# Fitting a minibinder to a DUF2019 domain-containing protein

A phenylalanine projects from a helix at the binding site of the DUF2019 domain-containing protein from Geobacter sp. DSM 9736, its ring sharing the surface with aliphatic and charged side chains. This site was the target for a 93-residue minibinder.

Target sequence: MSDEKVSRLQIRFTAAAKAHHDAIESMDEVRAVSHARLIEGLACSLRQLGDAGHGAVMALLACDEDAVAGMAAVCFIRSHTENSVAILRRLSEKHDLLGFRASVALERWEAGEWGP

Starting binder: SAEAAYNSKRAAAIVWVFDPEADDKKVQEIIMRAIRRAFREAGLGEEDFEEFRRKLIDIKENSPSREEAKERLEELLAETEKLFEEAAEEAAR

Co-folded model of the target and the binder:
């Protein structure tokens, strides 16, 4: 597995997560849907790498950018549960868009309603 | 605080109208509970919440375009900001 492939997936996820947040904040539904689809594909690629993708997933979860850490927590909560829940709890204390979206995600997870 | 309650309600309203996840009925229930709580924490009554709720639903369901929905939501949020500010001033008396 090329380190460049994993690094590129991580960079693209970071950029897409920030763009998704900006789209919702700007009330731009078309861009929000577009970036959400891109994020889903990037998350799927990272999951398929298994152990080779683990370092990138951990780096995304530890990202200083809350939009990135929050999106990673949502995408990887099944494989990285403790880290992801901790991030969502921390973000949910904020009184902004990221905090609210984290609180919704956390409530769905804790109710057993995450989906397939 | 009244400012924190307003900010939480603002975030919830944006998600309601513009986040595709808000098409899920269970997400909608979570959002409306959060908005109701924000009104209560600001010291506003159930009538104020119900009026906001009706307007928010109408914006999502009946706006002729997404640009109109954005304009209508921005107007609703501005009106509600004044309401939250007035409630905070009355509580401080």
């Amino acid at each position: 597995m090329s380190d460049e492939k994993v690094s590129r997936l991580q960079i693209r996820f970071t950029a897409a997560a920030k763009a998704h947040h900006d789209a919702i904040e700007s009330m731009d539904e078309v861009r929000a849907v577009s970036h959400a689809r891109l994020i889903e594909g990037l998350a799927c690629s990272l999951r398929q790498l298994g152990d080779a993708g683990h370092g990138a997933v951990m780096a995304l979860l530890a990202c200083d950018e809350d939009a990135v850490a929050g999106m990673a927590a949502v995408c990887f909560i099944r494989s990285h549960t403790e880290n992801s829940v901790a991030i969502l709890r921390r973000l949910s204390e904020k009184h902004d868009l990221l905090g609210f979206r984290a609180s919704v995600a956390l409530e769905r997870w804790e109710a057993g309603e995450w989906g397939p | 605080s009244a400012e924190a309650a307003y900010n939480s309600k603002r975030a919830a309203a944006i998600v309601w109208v513009f986040d595709p996840e808000a098409d899920d009925k269970k997400v909608q229930e979570i959002i409306m509970r959060a908005i109701r709580r924000a009104f209560r924490e600001a010291g506003l009554g159930e009538e104020d919440f119900e009026e906001f709720r009706r307007k928010l639903i109408d914006i999502k369901e009946n706006s002729p375009s997404r640009e109109e929905a954005k304009e209508r939501l921005e107007e609703l949020l501005a009106e509600t900001e004044k309401l939250f500010e007035e409630a905070a001033e009355e509580a401080a008396r």

All structures and binding changes here were computed, and none was checked by measurement.

In the starting model, binder helices 1 and 2 flanked that phenylalanine, target F100, while helices 1 and 4 gathered around target M27. Each candidate was made from the running best and compared with it.

## 1. A11L and A12T

Together, A11L and A12T were predicted to strongly disfavor complex formation. Both binder alanines had rested against target F100, with A11 also reaching target L97, and the candidate could not be placed reliably on the target. Larger side chains may not fit beside the ring, though neither mutation was isolated. The starting design remained the running best.

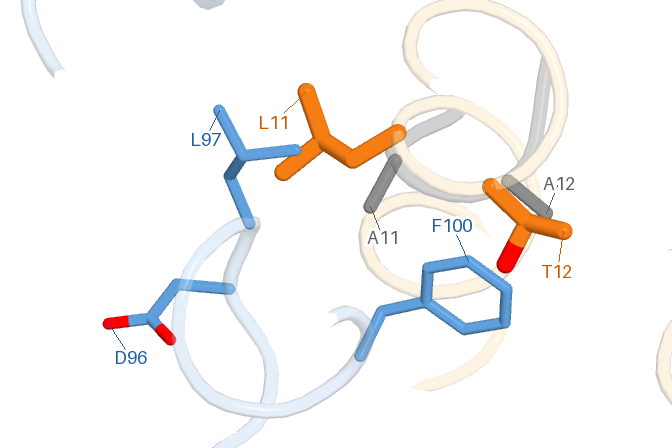
Binder A11L and A12T near target D96, L97 and F100, with old side chains in gray, new ones in orange and target residues in blue. Each close-up shows one of several predicted models, with close polar atoms joined by dashes; a bond that most other predictions lack is treated as absent in the text.

## 2. A4L and F18Y

A4L with F18Y greatly weakened predicted binding. Binder L4 still touched target H95, and Y18 kept the contact with target M27 while extending to E29. Elsewhere, binder K70 lost its hydrogen bond to the backbone of target S26. The added hydroxyl may have disturbed the fit around M27, but the leucine could also have contributed.

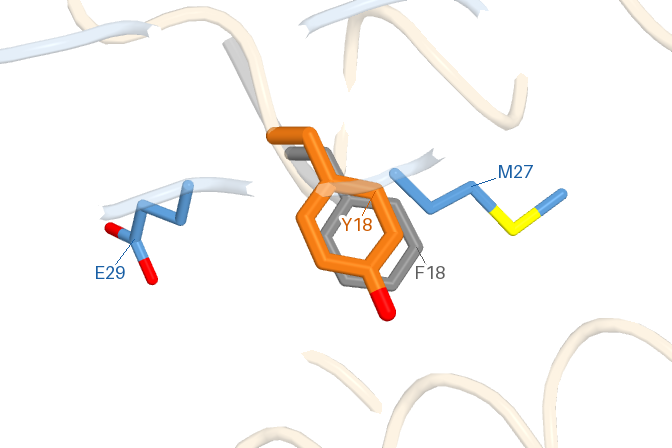
Binder F18Y beside target M27 and E29.

## 3. R10K and V15Q

R10K and V15Q gave a binder expected to be poorer than the running best. Binder R10 had only grazed target E25, and lysine found no lasting partner. Binder V15 had lain against target F100 and R101, whereas glutamine kept only F100. A flexible, polar amide probably suits this spot less than a compact hydrophobic group.

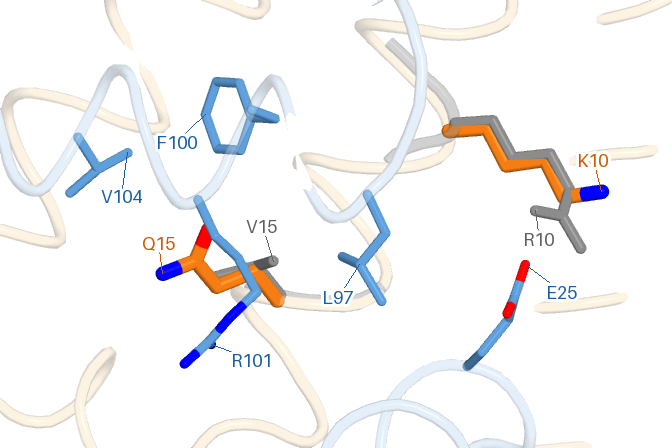
Binder V15Q and R10K with target E25, L97, F100, R101 and V104.

## 4. D19L and I31A

In the prediction, D19L and I31A disfavored complex formation. Leucine in the binder loop still met target I24 but could not replace the aspartate's salt bridge to target R101. The shortened helix 2 residue, A31, stayed against target F100, which binder I30 now touched as well. Binder I14 and V27 lost contact with target I24 and R108, respectively. The missing charge pair is a plausible cost, though inseparable here from the smaller side chain at 31.

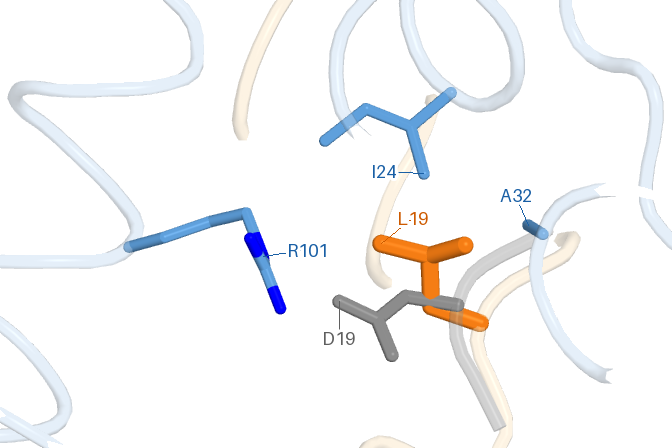
Binder D19L with target I24, A32 and R101.

## 5. E21S and V27T

E21S with V27T strengthened modelled binding. Binder loop position 21 had no persistent target contact before or after. In helix 2, V27 had leaned on target V104 and R108, and threonine replaced that packing with a hydrogen bond to R108. Binder K26 and I30 also settled against this arginine.

Threonine has nearly the shape of valine but offers a hydroxyl to the guanidinium group, making V27T the likelier contributor, although it was not tested alone. Both mutations were carried forward in the new running best.

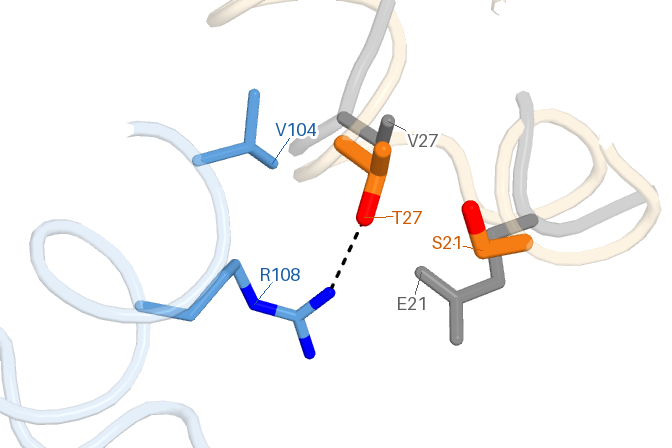
Binder V27T and E21S, shown with target V104 and R108.

## 6. A12M and F18P

With A12M and F18P, the binder was predicted to be far poorer than the running best. Binder A12 and F18 had contacted target F100 and M27, respectively, but the candidate had no trustworthy bound arrangement. Methionine could crowd the target's ring, while proline removes an aromatic surface and may distort the end of helix 1.

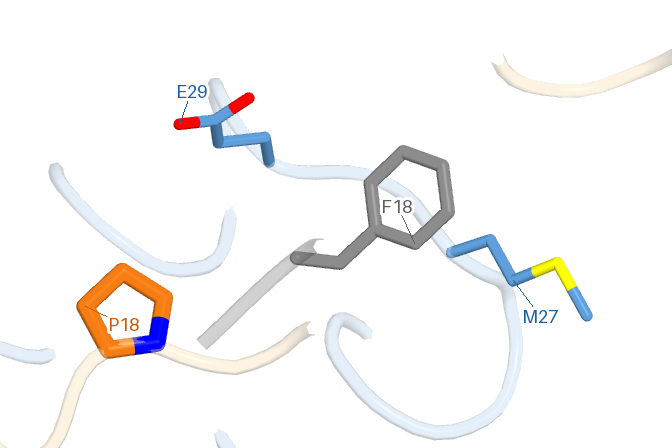
Binder F18P, laid onto the earlier design's pose, near target M27 and E29.

## 7. V15R and F18Q

V15R and F18Q were computed to disfavor complex formation markedly. Binder R15 still touched target F100 and R101, but brought its positive charge close to that of R101. Binder Q18 stayed against target M27. Binder I14 exchanged target I24 for L97, and binder P20 picked up target E29. Charge repulsion and loss of the aromatic ring are both reasonable suspects.

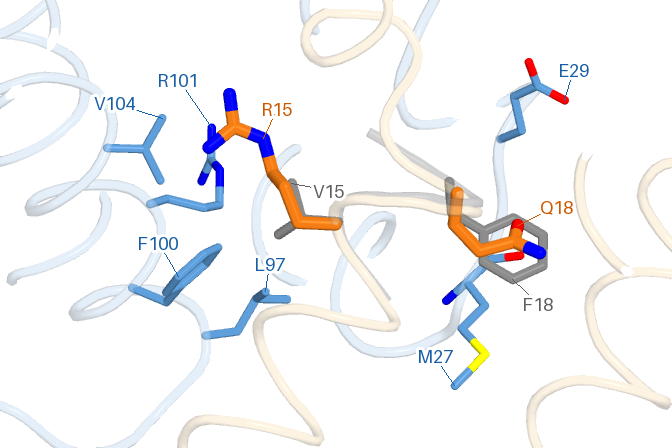
Binder V15R and F18Q among target M27, E29, F100 and R101.

## 8. V15A

V15A alone weakened predicted binding. The binder's alanine retained target F100 but no longer reached R101. Valine seems to supply the hydrophobic bulk needed to span the ring and the arginine. That reading also fits glutamine and arginine at this position, since each is long enough but brings a polar or charged end.

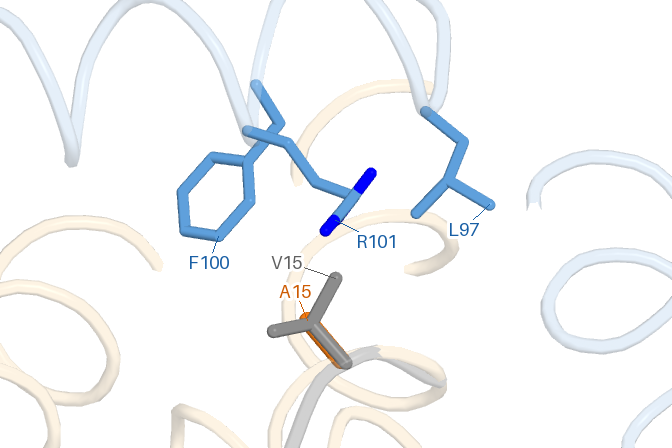
Binder V15A with target L97, F100 and R101.

## 9. F18W

F18W made a binder expected to be much poorer than the running best. Tryptophan preserved the contact with target M27 and added one with E29, as tyrosine had. An extra contact evidently need not mean a better fit. The larger ring may be awkward here, though the contacts alone do not explain so large a loss.

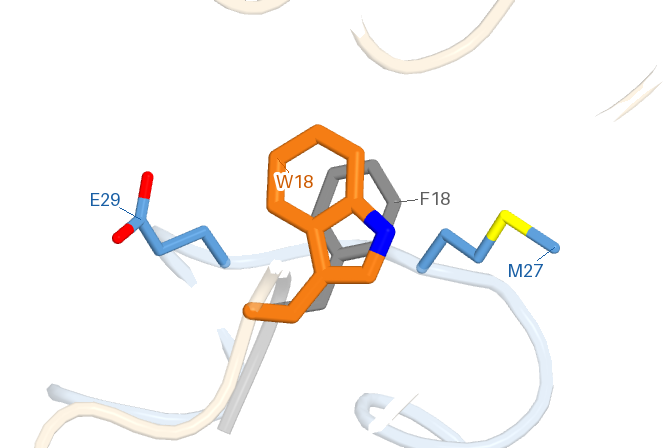
Binder F18W next to target M27 and E29.

## 10. S8G and R10Q

S8G with R10Q was predicted to disfavor complex formation. Binder S8 had brushed target H95, and glycine made only a glancing contact with target F100. Glutamine at binder position 10 lost the faint contact with target E25. Such marginal changes explain little, and glycine's tendency to destabilize a helix may have mattered more.

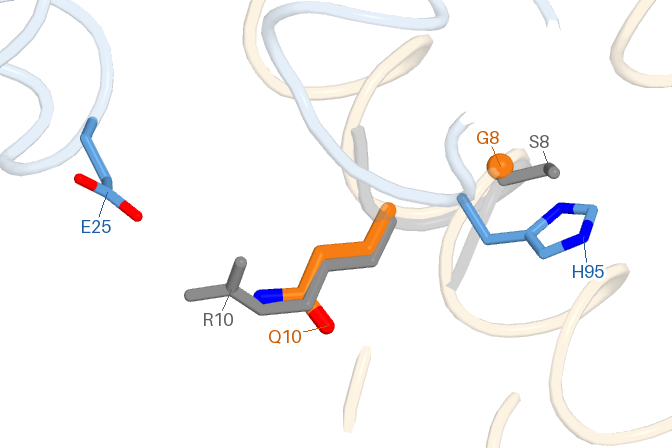
Binder S8G and R10Q with target E25 and H95.

## 11. F18E

F18E sharply weakened computed binding. Glutamate still touched target M27, but binder I14 came away from target I24. A carboxylate is a poor substitute for an aromatic face against methionine, and the nearby target D28 and E29 probably make a negative charge less welcome still.

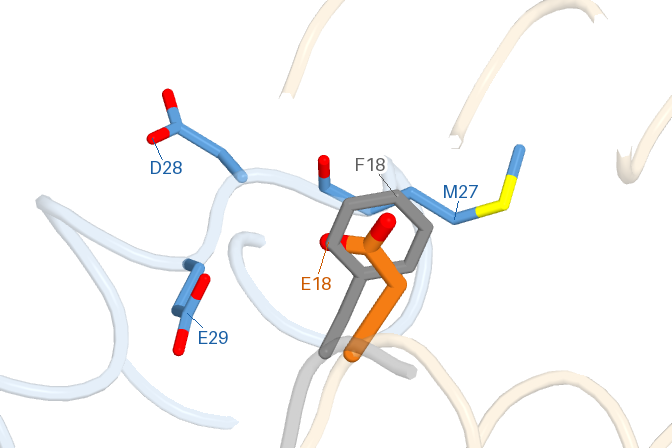
Binder F18E near target M27, D28 and E29.

## 12. F18L and D19S

F18L and D19S left the binder far poorer than the running best in the prediction. Leucine maintained contact with target M27, but serine gave up both the contact with target I24 and the salt bridge to R101. Along helix 1, binder N7, I14 and V15 lost target H95, I24 and R101, respectively. This suggests a wider loosening of the helix against the target, to which either mutation could have contributed.

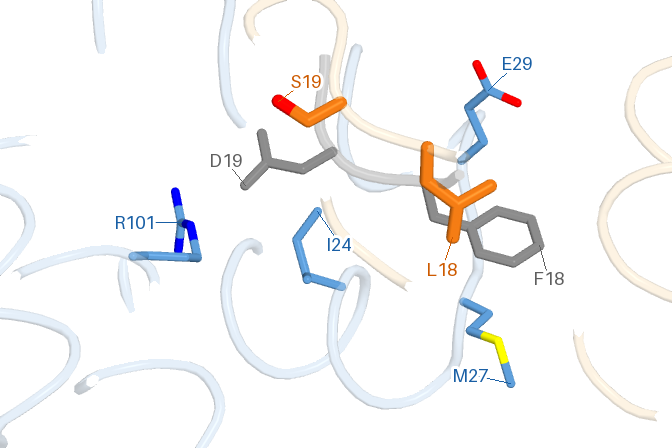
Binder F18L and D19S with target I24, M27, E29 and R101.

## 13. A12Q and E74L

A12Q and E74L were modelled as strongly disfavoring complex formation. Binder Q12 still met target F100, and L74 in helix 4 still met target M27. However, binder N7, A11 and K26 separated from target H95, F100 and R108, respectively, and binder D23 came near the like-charged target E29. Glutamine may have wedged helix 1 away from the ring, although E74L cannot be excluded.

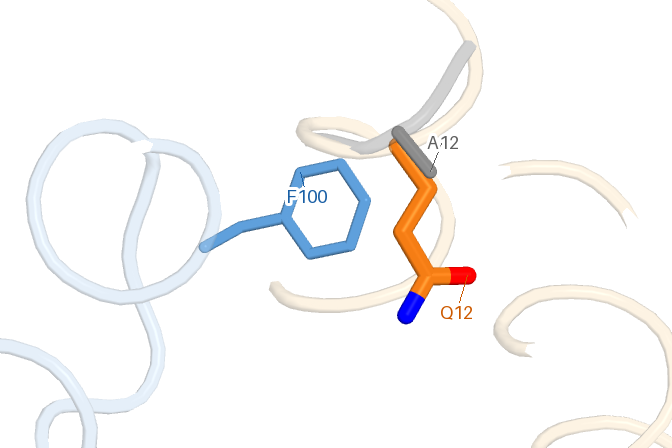
Binder A12Q beside target F100.

## 14. A12D and R33Y

A12D with R33Y greatly weakened predicted binding. Binder A12 had sat against target F100, and binder R33 had formed a salt bridge from helix 2 to target E107. The candidate's placement was too uncertain for new contacts to be read. Burying a carboxylate against the ring would probably be costly, and tyrosine cannot supply arginine's charge.

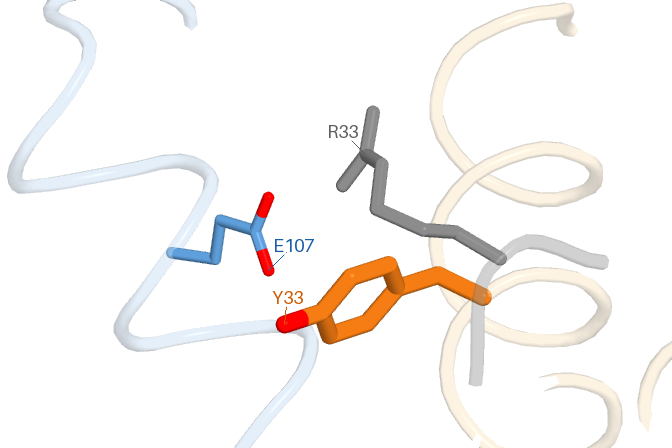
Binder R33Y, laid onto the earlier design's pose, near target E107.

## 15. S8N

S8N gave a binder predicted to be better than the running best. Where serine in helix 1 had scarcely reached target H95, asparagine formed a hydrogen bond with it. The longer side chain apparently bridged the gap to the imidazole, which glycine at this position could not have done. S8N was carried forward alongside E21S and V27T.

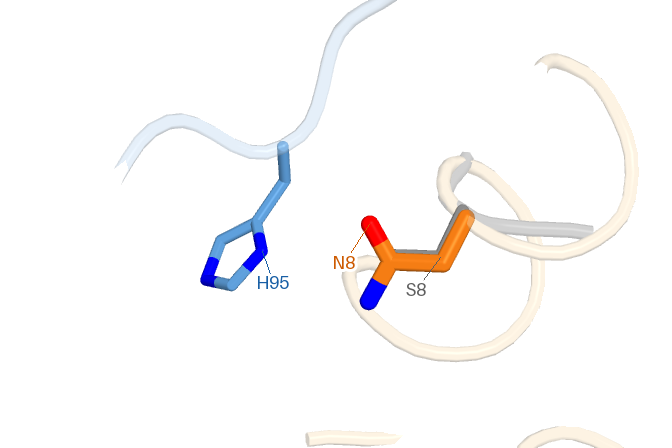
Binder S8N beside target H95.

## 16. P20N and D24R

P20N and D24R were expected to disfavor complex formation. In the binder loop, asparagine lost the proline's contact with target V33. Binder D24 had formed a salt bridge with target R108 in the running best, and arginine put a like charge there instead, while hydrogen bonding to the backbone of target G115 and P116. Binder K26 lost target R108, and binder R66 gained packing against target E29. The new contacts apparently did not make up for the reversed charge and lost packing, and neither mutation was kept.

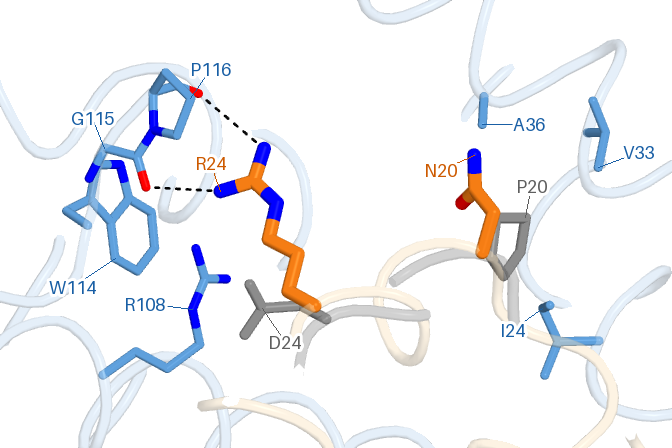
Binder D24R and P20N with target V33, R108, G115 and P116.

## The overall best design

Candidate 15 was the overall best, carrying S8N, E21S and V27T. It was predicted to bind better than the starting design, and its interface was modelled with confidence.

Final binder: SAEAAYNNKRAAAIVWVFDPSADDKKTQEIIMRAIRRAFREAGLGEEDFEEFRRKLIDIKENSPSREEAKERLEELLAETEKLFEEAAEEAAR

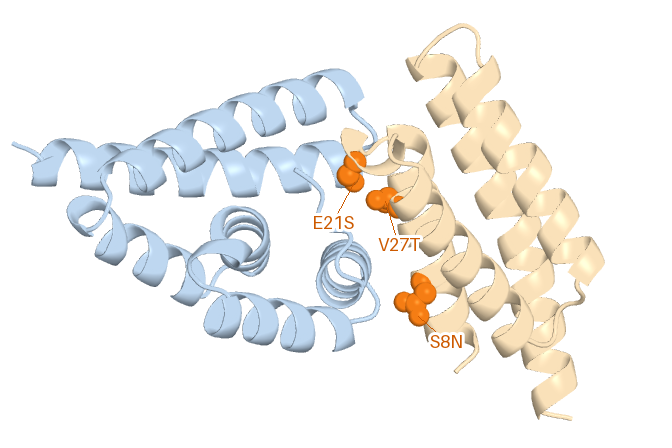
The whole final complex, with the target in pale blue, the binder in pale orange and side chains that differ from the start as orange spheres.

## What this target wants from a binder

The predictions favored a close hydrophobic fit around target F100, made by binder A11, A12, V15, I31 and A34. Position 15 did best with valine, and position 12 appeared to need a small side chain, although its replacements always came with another mutation. Around target M27, binder F18 was joined by I14, K70, L73 and E74. Every candidate that replaced F18 fared much worse, with tryptophan and glutamate each sufficient alone, which points to a nonpolar ring of phenylalanine's size.

Around these patches, the predictions favored matched polar partners: binder N8 for target H95, and probably binder T27 for target R108. The best design also paired binder D19 and D24 with target R101 and R108, and binder R33 and R66 with target E107 and E29. On this evidence, the things to avoid are extra bulk at binder positions 11 and 12, a shortened or polar residue at 15, any substitute for the ring at 18, and broken salt bridges or positive charges facing the target's arginines.